User: A loop phenylalanine stands beside the strands of this site on a DUF2283 domain-containing protein from Actinomycetes. What does an antibody Fv need to bind there?

The target is: MRLTYDREADAAYLMVVDNIGPGEAVRQVQVPDDESAVGQFILDFDANGKLLGMEVLFASDALPASAIADAEPR

The starting Fv is: VH: EVKLLESGPGLVQPSQTLSLTCTVSGFSLSSYAVSWVRQPPGKGLEWIAAIYLKDKKMYNSALKSRLSINRDTSKSQVFLKMNSLQTEDTAIYFCTRLDVPYVPDYWGPGTMVTVSS VL: DIQMTQSPPSLSASLGDKVTITCQASQDIFASLAWYQQKPGKAPRQLIRYASQLELGTPSRFSGSGSGRDFSFSISNVASEDIASYYCLQYRGLYTFGAGTKLEIK

The predicted pose of the binder on its target:
């Protein structure tokens, strides 16, 4: 699993696999907001319904600082 | 029926502050994010800012220091302020609804803003 | 920031032609790409999201394809009502529009 972070967008991406190929992500599902959650979470699935990864918007608010510090720059 | 309608001053002078209002109907601001996009005359589209659920905000990085986006959910209104206007800020300003996963689906007709002395 | 390179900047086509517009992203955006039509003097209208998914009301002669960095938009059987500018939008990291393609009918 890999976590990347885009500082300009304040967005992180958690990859379940080491690589996502062209055309693999075919369906997105936004996780409904919880009043206690501060981020926005978007799941990417392949054609077989398998989870490929998750995008986290407002990542500096939504993820622990140690996770952001360990993330690969994007 | 989903509708968005922009209103603004039309003509403003350089160095002044632009204030725009987007009034929405047919959906709730508690359920959908809204963004602003501008288009200089004869040119392309440029995203400016968005306001998300729980008042989370994002700004175009080149404009961020001059922008403020806010909303009043009870009035179904979204507000954009832009400080230190210059002639390059002359454009049609559109508000848009962001549908899951945060992509513009409905647009207002736009309001023209001219920055000129 | 993610850059979007859209080409060509303009097209001239005859009625019934097939035309193709491309967008290239500076980094992987998976399929987070939308296409918009803007007729003269009007607000943009969304035609396609998620690279290839037609929005309700989009004629089936419009199509989109691609993923990763390279994307295409096509109009089969071009009609006079297709006179417009067309824009791609990436929505994986903030928002970046392509520079646009103006379609004219001769």
């Amino acid at each position: 699993m890999r976590l990347t972070y885009d500082r300009e967008a304040d967005a992180a991406y958690l990859m379940v696999v080491d690589n996502i190929g062209p055309g693999e992500a075919v369906r997105q599902v936004q996780v409904p907001d919880d009043e206690s959650a501060v981020g926005q979470f978007i799941l990417d699935f392949d054609a077989n319904g398998k989870l490929l990864g998750m995008e986290v918007l407002f990542a500096s608010d939504a993820l622990p600082a140690s996770a952001i510090a360990d993330a690969e720059p994007r | 029926e989903v509708k968005l309608l922009e209103s603004g001053p039309g003509l403003v002078q350089p160095s002044q502050t632009l204030s725009l209002t987007c009034t929405v109907s047919g959906f709730s601001l508690s359920s959908y994010a809204v963004s602003w996009v501008r288009q200089p005359p004869g040119k392309g589209l440029e995203w400016i800012a968005a306001i998300y659920l729980k008042d989370k905000k994002m700004y175009n990085s080149a404009l961020k220091s001059r922008l403020s986006i806010n909303r009043d959910t009870s009035k179904s209104q979204v507000f954009l302020k832009m400080n230190s206007l210059q002639t390059e800020d002359t454009a049609i300003y559109f508000c848009t609804r962001l549908d899951v996963p945060y992509v513009p689906d409905y647009w207002g007709p736009g309001t023209m803003v001219t920055v000129s002395s | 920031d993610i850059q979007m390179t859209q080409s060509p900047p303009s097209l001239s086509a005859s009625l019934g032609d097939k035309v193709t517009i491309t967008c290239q992203a500076s980094q992987d955006i998976f399929a987070s790409l939308a296409w918009y039509q803007q007729k003269p003097g009007k607000a943009p209208r969304q035609l396609i999201r998620y690279a290839s998914q037609l929005e309700l009301g989009t004629p089936s002669r419009f199509s989109g394809s691609g993923s990763g960095r390279d994307f295409s938009f096509s109009i089969s059987n071009v009609a006079s009502e297709d006179i417009a500018s067309y824009y791609c939008l990436q929505y994986r990291g903030l928002y970046t529009f392509g520079a646009g393609t103006k379609l004219e009918i001769k």

Reply: That residue, target Phe58, meets heavy Tyr52, Lys56 and Met58, while the heavy CDR3 loop lies across the neighbouring strands. I label antibody residues heavy or light, and all others belong to the target. Numbering runs sequentially along each chain. All structures and outcomes here are a model's predictions, unconfirmed by measurement.

User: What do light Asp28Lys and light Tyr50Lys do together?

Reply: The design is predicted to bind worse, so the start remains the running best. Light Tyr50 lies along Ala25 through Gln28 and hydrogen-bonds to the Ala25 backbone, while light Asp28 only grazes Ile20. The mutant cannot be placed reliably, and neither lysine can be singled out.

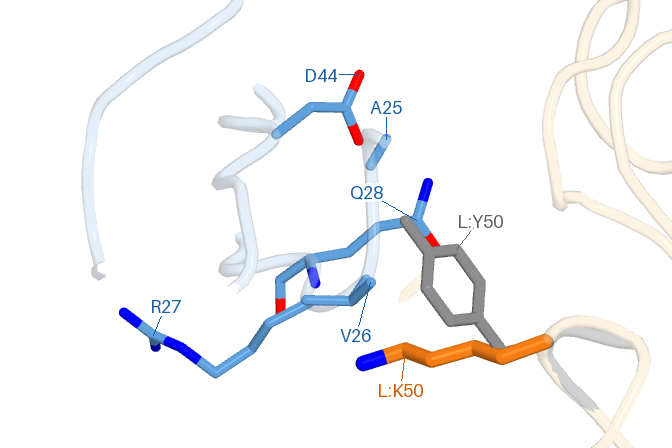
Light Tyr50Lys, overlaid on the earlier pose near Ala25 through Gln28, with the old side chain gray, the new one orange and target residues blue. These views use one predicted model apiece and draw its polar contacts as dashes; only those that persist from model to model count as bonds in the text.

User: And heavy Val100Asp with heavy Tyr102Phe?

Reply: Predicted affinity rises, and both mutations carry forward. Heavy Asp100 stays against Gln30 and adds a hydrogen bond to its backbone. Heavy Phe102 gives up the tyrosine's hydrogen bonds to Gln30 and Gln40, but still touches them and Leu57, and now reaches Ile42. A nonpolar ring may suit this partly hydrophobic patch, though either mutation could be responsible.

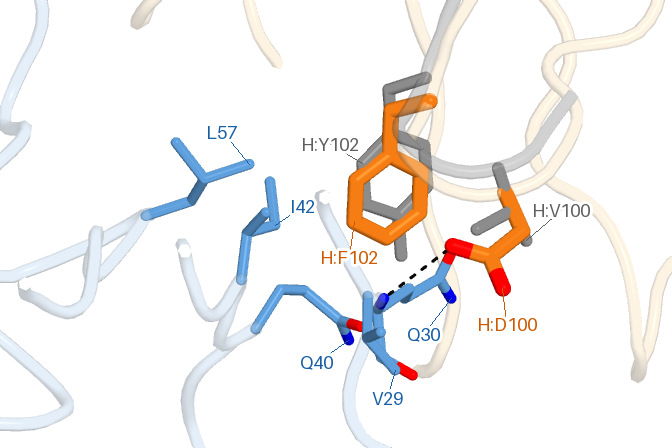
Heavy Val100Asp and Tyr102Phe beside Gln30, Gln40, Ile42 and Leu57.

User: What about heavy Ala33Val and light Phe30His?

Reply: The modelled interface improves, making this the running best. Heavy position 33 has no lasting target contact either way, and light His30 touches Tyr13 and Ile20 as the phenylalanine does. Heavy Tyr52 gains contact with Leu57, so the benefit may be indirect.

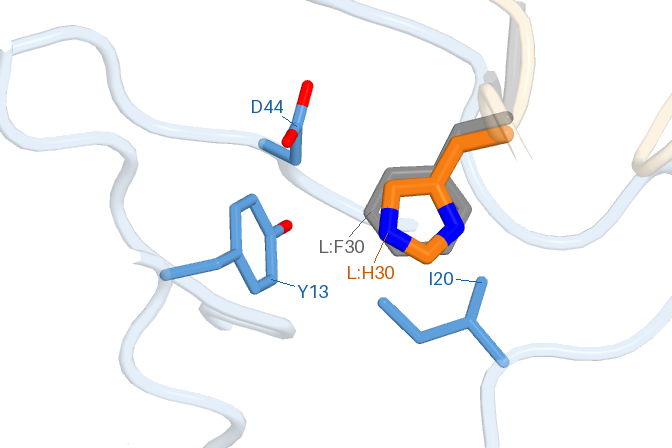
Light Phe30His near Tyr13, Ile20 and Asp44.

User: How do heavy Phe102Leu, light Tyr50Val and light Tyr91Thr fare?

Reply: Predicted affinity is about level, and none is kept. Heavy Leu102 loses Gln40 and Leu57, light Val50 retains only Arg27 and Gln28, and light position 91 brushes Glu55 instead of Gln28. Gains elsewhere, including heavy Tyr52 against Gln40, may offset the smaller side chains.

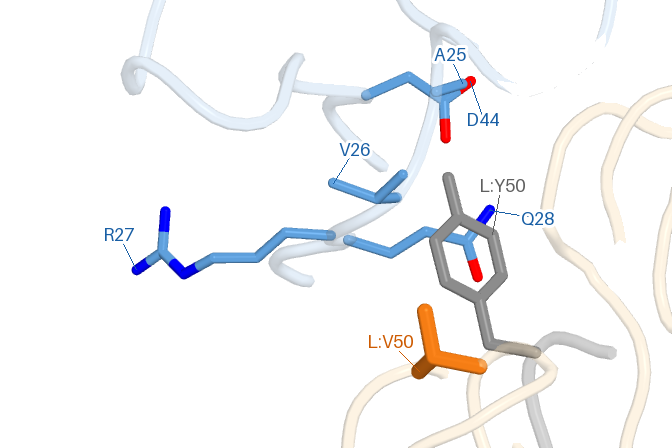
Light Tyr50Val beside Ala25 through Gln28 and Asp44.

User: What follows from heavy Tyr52Phe, heavy Pro101Gln and light Leu94Ile?

Reply: They are expected to hurt, so the running best stands. Heavy Phe52 adds Gln40 and light Ile94 adds Glu8, but heavy Gln101 lacks the proline's contact with Ile42, and heavy Met58 leaves Phe58. Trading hydrophobic partners for polar ones may be the cost.

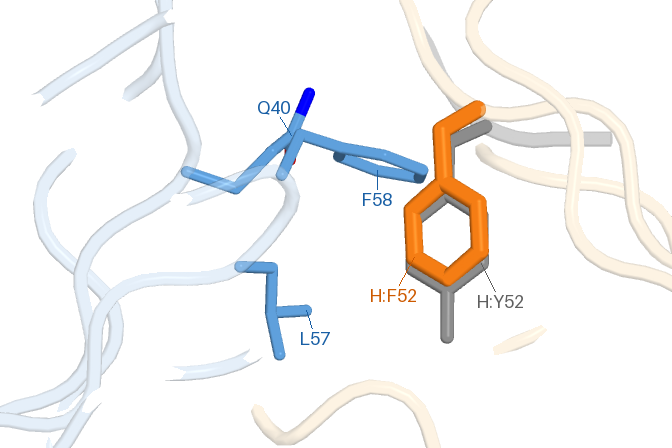
Heavy Tyr52Phe with Gln40, Leu57 and Phe58.

User: What does light Ser32Arg do alone?

Reply: It makes little predicted difference and is set aside. The serine's hydrogen bond to Gln28 gives way to packing there and a salt bridge with Asp44. Light Tyr50 loses its own hydrogen bond to Asp44, so one interaction may simply replace another.

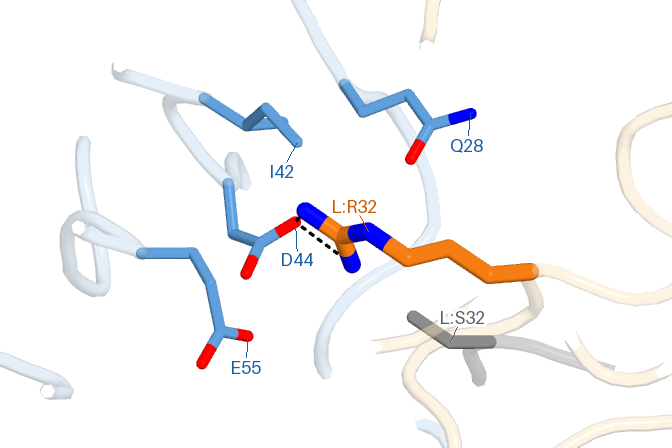
Light Ser32Arg near Gln28, Asp44 and Glu55.

User: And heavy Lys56Thr with light Asp28Asn?

Reply: This design is far less likely to bind, by the model, and is dropped. In the running best, heavy Lys56 rests on Phe58 and pairs with Asp61, while light Asp28 has a backbone hydrogen bond to Arg74. Short, neutral threonine cannot form that salt bridge, a plausible cause, but the pair of mutations yields no dependable structure.

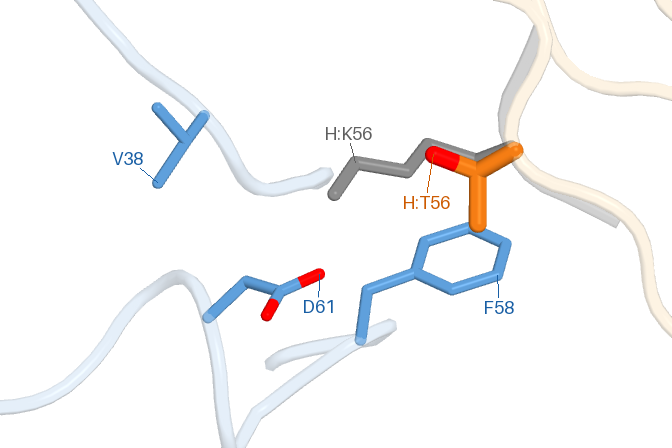
Heavy Lys56Thr, overlaid on the earlier pose near Val38, Phe58 and Asp61.

User: What about heavy Pro101Met, light Tyr50Val and light Tyr91Phe?

Reply: Predicted affinity falls sharply, and the running best is unchanged. Heavy Pro101 sits against Gln28 and Ile42, light Tyr50 covers Ala25 through Gln28, and light Tyr91 skims Gln28. The mutant's placement is uncertain. Since light Val50 appears earlier in a neutral design, losing the rigid proline is a reasonable, unproven suspect.

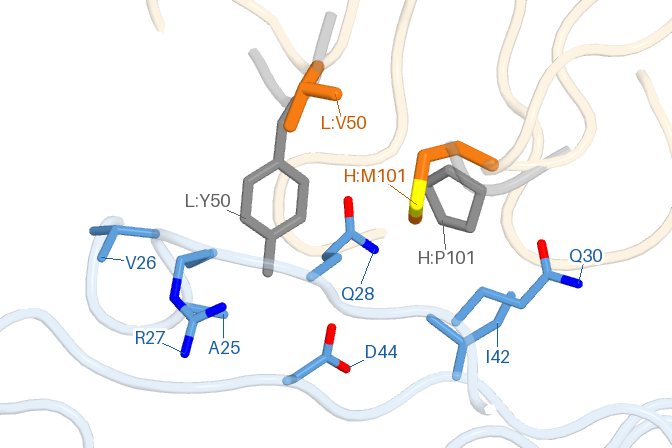
Light Tyr50Val and heavy Pro101Met near Arg27, Gln28, Gln30 and Ile42.

User: How does heavy Leu53Tyr do?

Reply: It is predicted to bind better and becomes the running best. The tyrosine keeps the leucine's contact with Asp33 and also reaches Gln40. A longer side chain with a polar tip probably suits these polar neighbours.

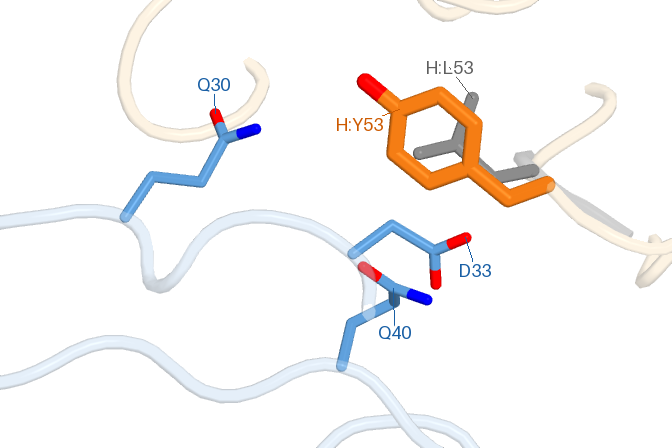
Heavy Leu53Tyr with Gln30, Asp33 and Gln40.

User: And light Ser32Gln?

Reply: The modelled interface deteriorates, so serine stays. Glutamine keeps the hydrogen bond to Gln28 and adds packing, but its neighbours suffer: light Tyr50 and Tyr91 lose hydrogen bonds to Asp44 and Gln28, respectively, and light Arg92 leaves Tyr13. Size alone is an unlikely explanation, since arginine is tolerated.

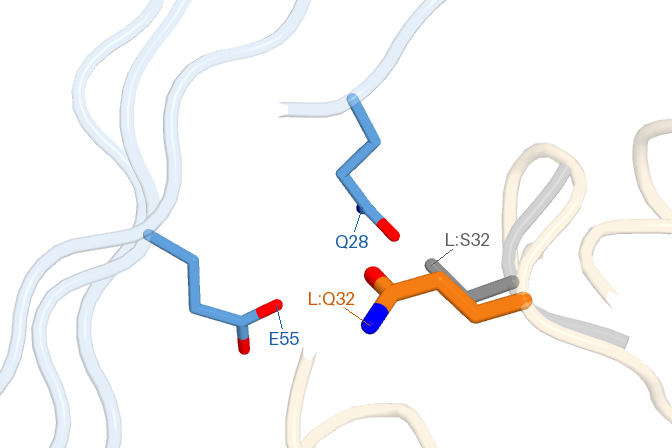
Light Ser32Gln beside Gln28 and Glu55.

User: What if heavy Ser31Asp accompanies light Ser32Arg?

Reply: Predicted binding hardly moves, and the pair is not adopted. Heavy position 31 makes no stable target contact in either form. Light Arg32 again swaps the Gln28 hydrogen bond for an Asp44 salt bridge, perhaps offset by light Tyr50 losing its packing from Ala25 through Arg27.

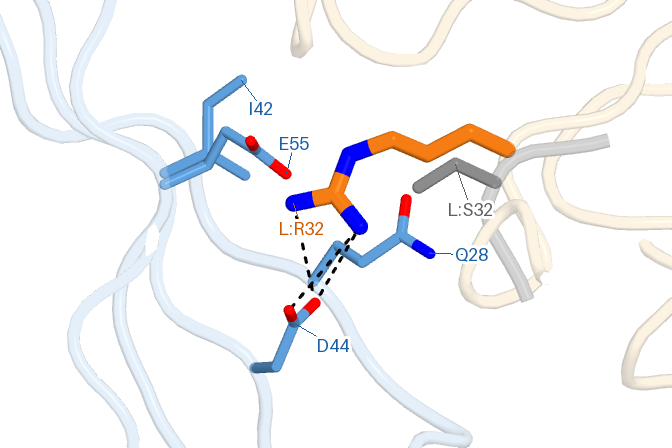
Light Ser32Arg with Gln28, Ile42, Asp44 and Glu55.

User: And heavy Ser31Asp, heavy Met58Gln and light Ser32Arg together?

Reply: This combination is expected to help, and all three enter the running best. Heavy Asp31 still has no steady partner, light Arg32 pairs with Asp44, and heavy Gln58 keeps Phe58 while losing the methionine's contact with Leu57. Only heavy Met58Gln distinguishes this from the previous design, so it appears helpful in this setting, though the contacts do not show why.

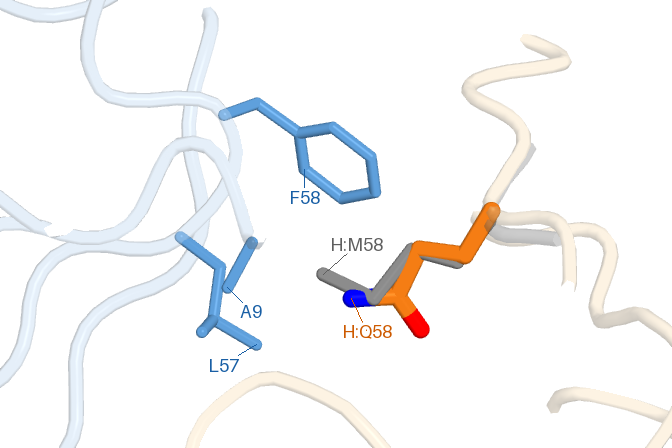
Heavy Met58Gln near Ala9, Leu57 and Phe58.

User: What does heavy Tyr52Met do?

Reply: Predicted affinity falls, so tyrosine is retained. Methionine touches Phe58 but loses Leu57, and new contacts from light Arg32 to Ile42 and Glu55 do not make up for the mutation. A broad ring probably spans the adjacent hydrophobic residues better than a flexible chain.

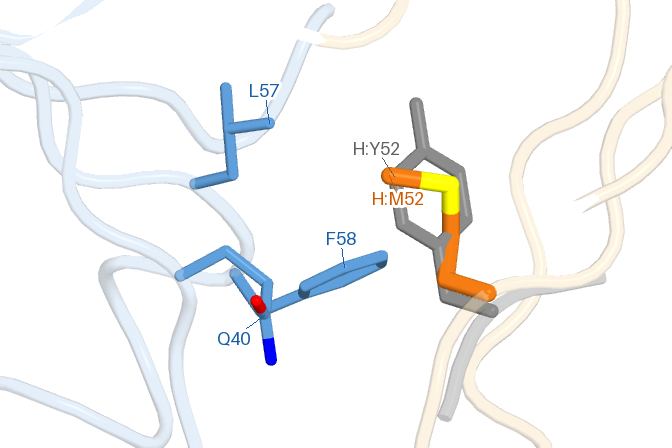
Heavy Tyr52Met beside Gln40, Leu57 and Phe58.

User: How about light Tyr50Val by itself?

Reply: The design is predicted to bind about equally well, and the running best stands. Tyrosine packs along Val26 through Gln28 and hydrogen-bonds to the Ala25 and Arg27 backbone, whereas valine merely grazes Val26 and Gln28. Those extensive contacts apparently bring little net benefit.

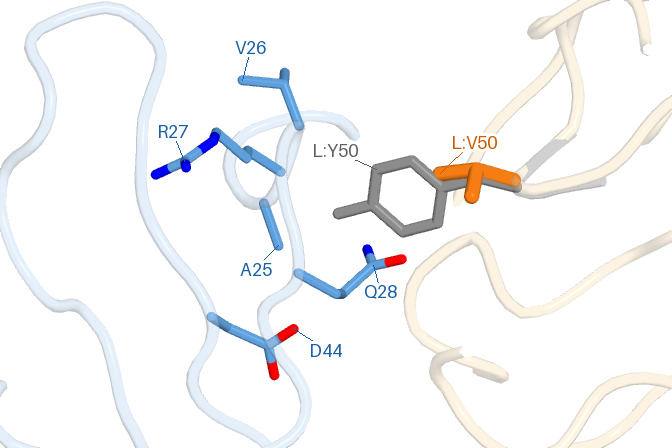
Light Tyr50Val alongside Ala25 through Gln28.

User: What happens with heavy Tyr52Pro, Tyr53Phe and Asp100Tyr?

Reply: The model makes binding much less likely, and none carries forward. The original residues cover Leu57 and Phe58, Asp33 and Gln40, and Gln30, respectively. Proline removes an aromatic ring and may distort the loop, while tyrosine at heavy 100 may crowd the strand. Without a reliable pose, both ideas are conjecture.

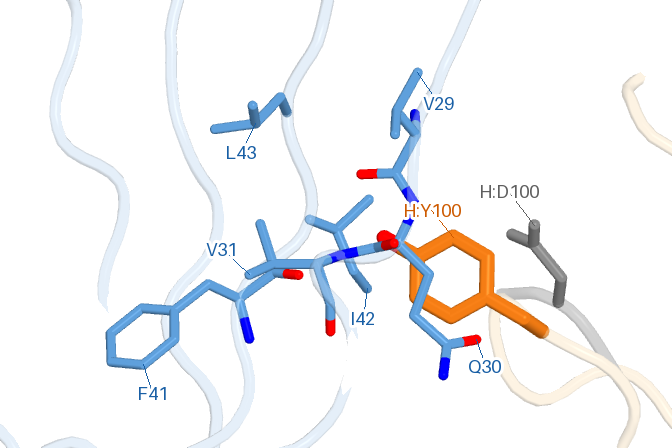
Heavy Asp100Tyr, overlaid on the earlier pose near Val29, Gln30 and Ile42.

User: And heavy Phe102Tyr?

Reply: This reversal is predicted to bind worse, so phenylalanine stays. Both rings touch Gln30, Gln40, Ile42 and Leu57. Tyrosine adds hydrogen bonds with the glutamines, while light Arg92 loses packing against Glu55. The added bonds may not repay the cost of stripping water from the hydroxyl.

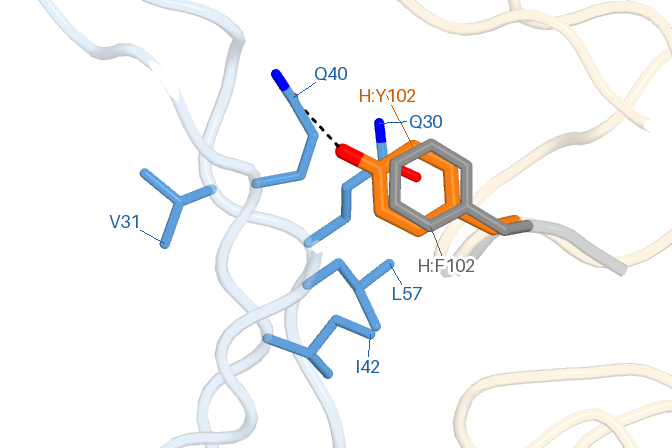
Heavy Phe102Tyr among Gln30, Gln40, Ile42 and Leu57.

User: What about light Arg32Met?

Reply: Predicted affinity holds roughly steady, and arginine remains. Methionine exchanges the Asp44 salt bridge for packing against Gln28, suggesting that a positive charge is optional here.

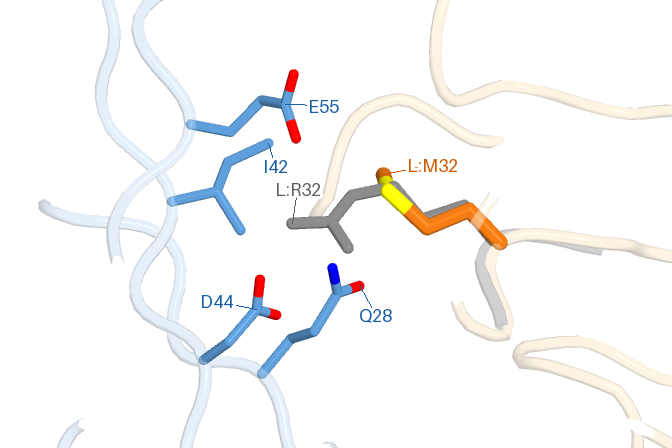
Light Arg32Met near Gln28, Ile42 and Asp44.

User: Which design is best overall?

Reply: It combines heavy Ser31Asp, Ala33Val, Leu53Tyr, Met58Gln, Val100Asp and Tyr102Phe with light Phe30His and Ser32Arg. It is predicted to bind far better than the start, with moderate confidence in the modelled interface.

Its sequence is: VH: EVKLLESGPGLVQPSQTLSLTCTVSGFSLSDYVVSWVRQPPGKGLEWIAAIYYKDKKQYNSALKSRLSINRDTSKSQVFLKMNSLQTEDTAIYFCTRLDDPFVPDYWGPGTMVTVSS VL: DIQMTQSPPSLSASLGDKVTITCQASQDIHARLAWYQQKPGKAPRQLIRYASQLELGTPSRFSGSGSGRDFSFSISNVASEDIASYYCLQYRGLYTFGAGTKLEIK

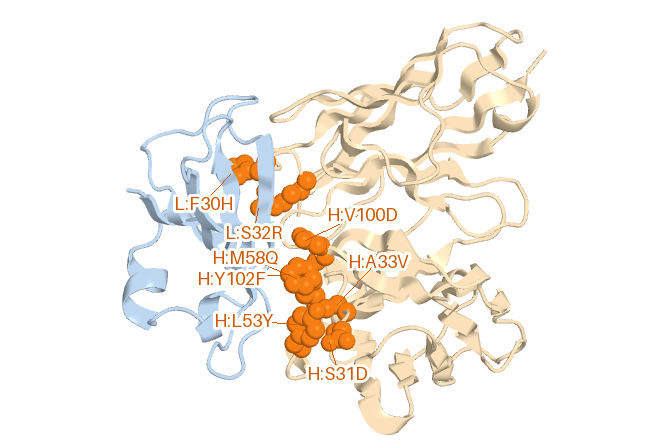
The final complex, with the target pale blue, the binder pale orange and side chains that differ from the start as orange spheres.

User: So what does this target want from a binder?

Reply: The predictions favor heavy-chain rings over the patch formed by Ile42, Leu57 and Phe58 and its polar rim: phenylalanine at heavy 102, tyrosine at heavy 52, and tyrosine at heavy 53 reaching Gln40. Glutamine is favored at heavy 58, at least alongside heavy Asp31 and light Arg32. Heavy Pro101 against Ile42 and heavy Lys56 opposite Asp61 look worth keeping, though that evidence comes from combined mutations.

The light chain appears more forgiving, accepting tyrosine or valine at 50 and serine, arginine or methionine at 32. The predictions argue against methionine at heavy 52, a ring hydroxyl at heavy 102 and glutamine at light 32, and against assuming that an added hydrogen bond or salt bridge will help.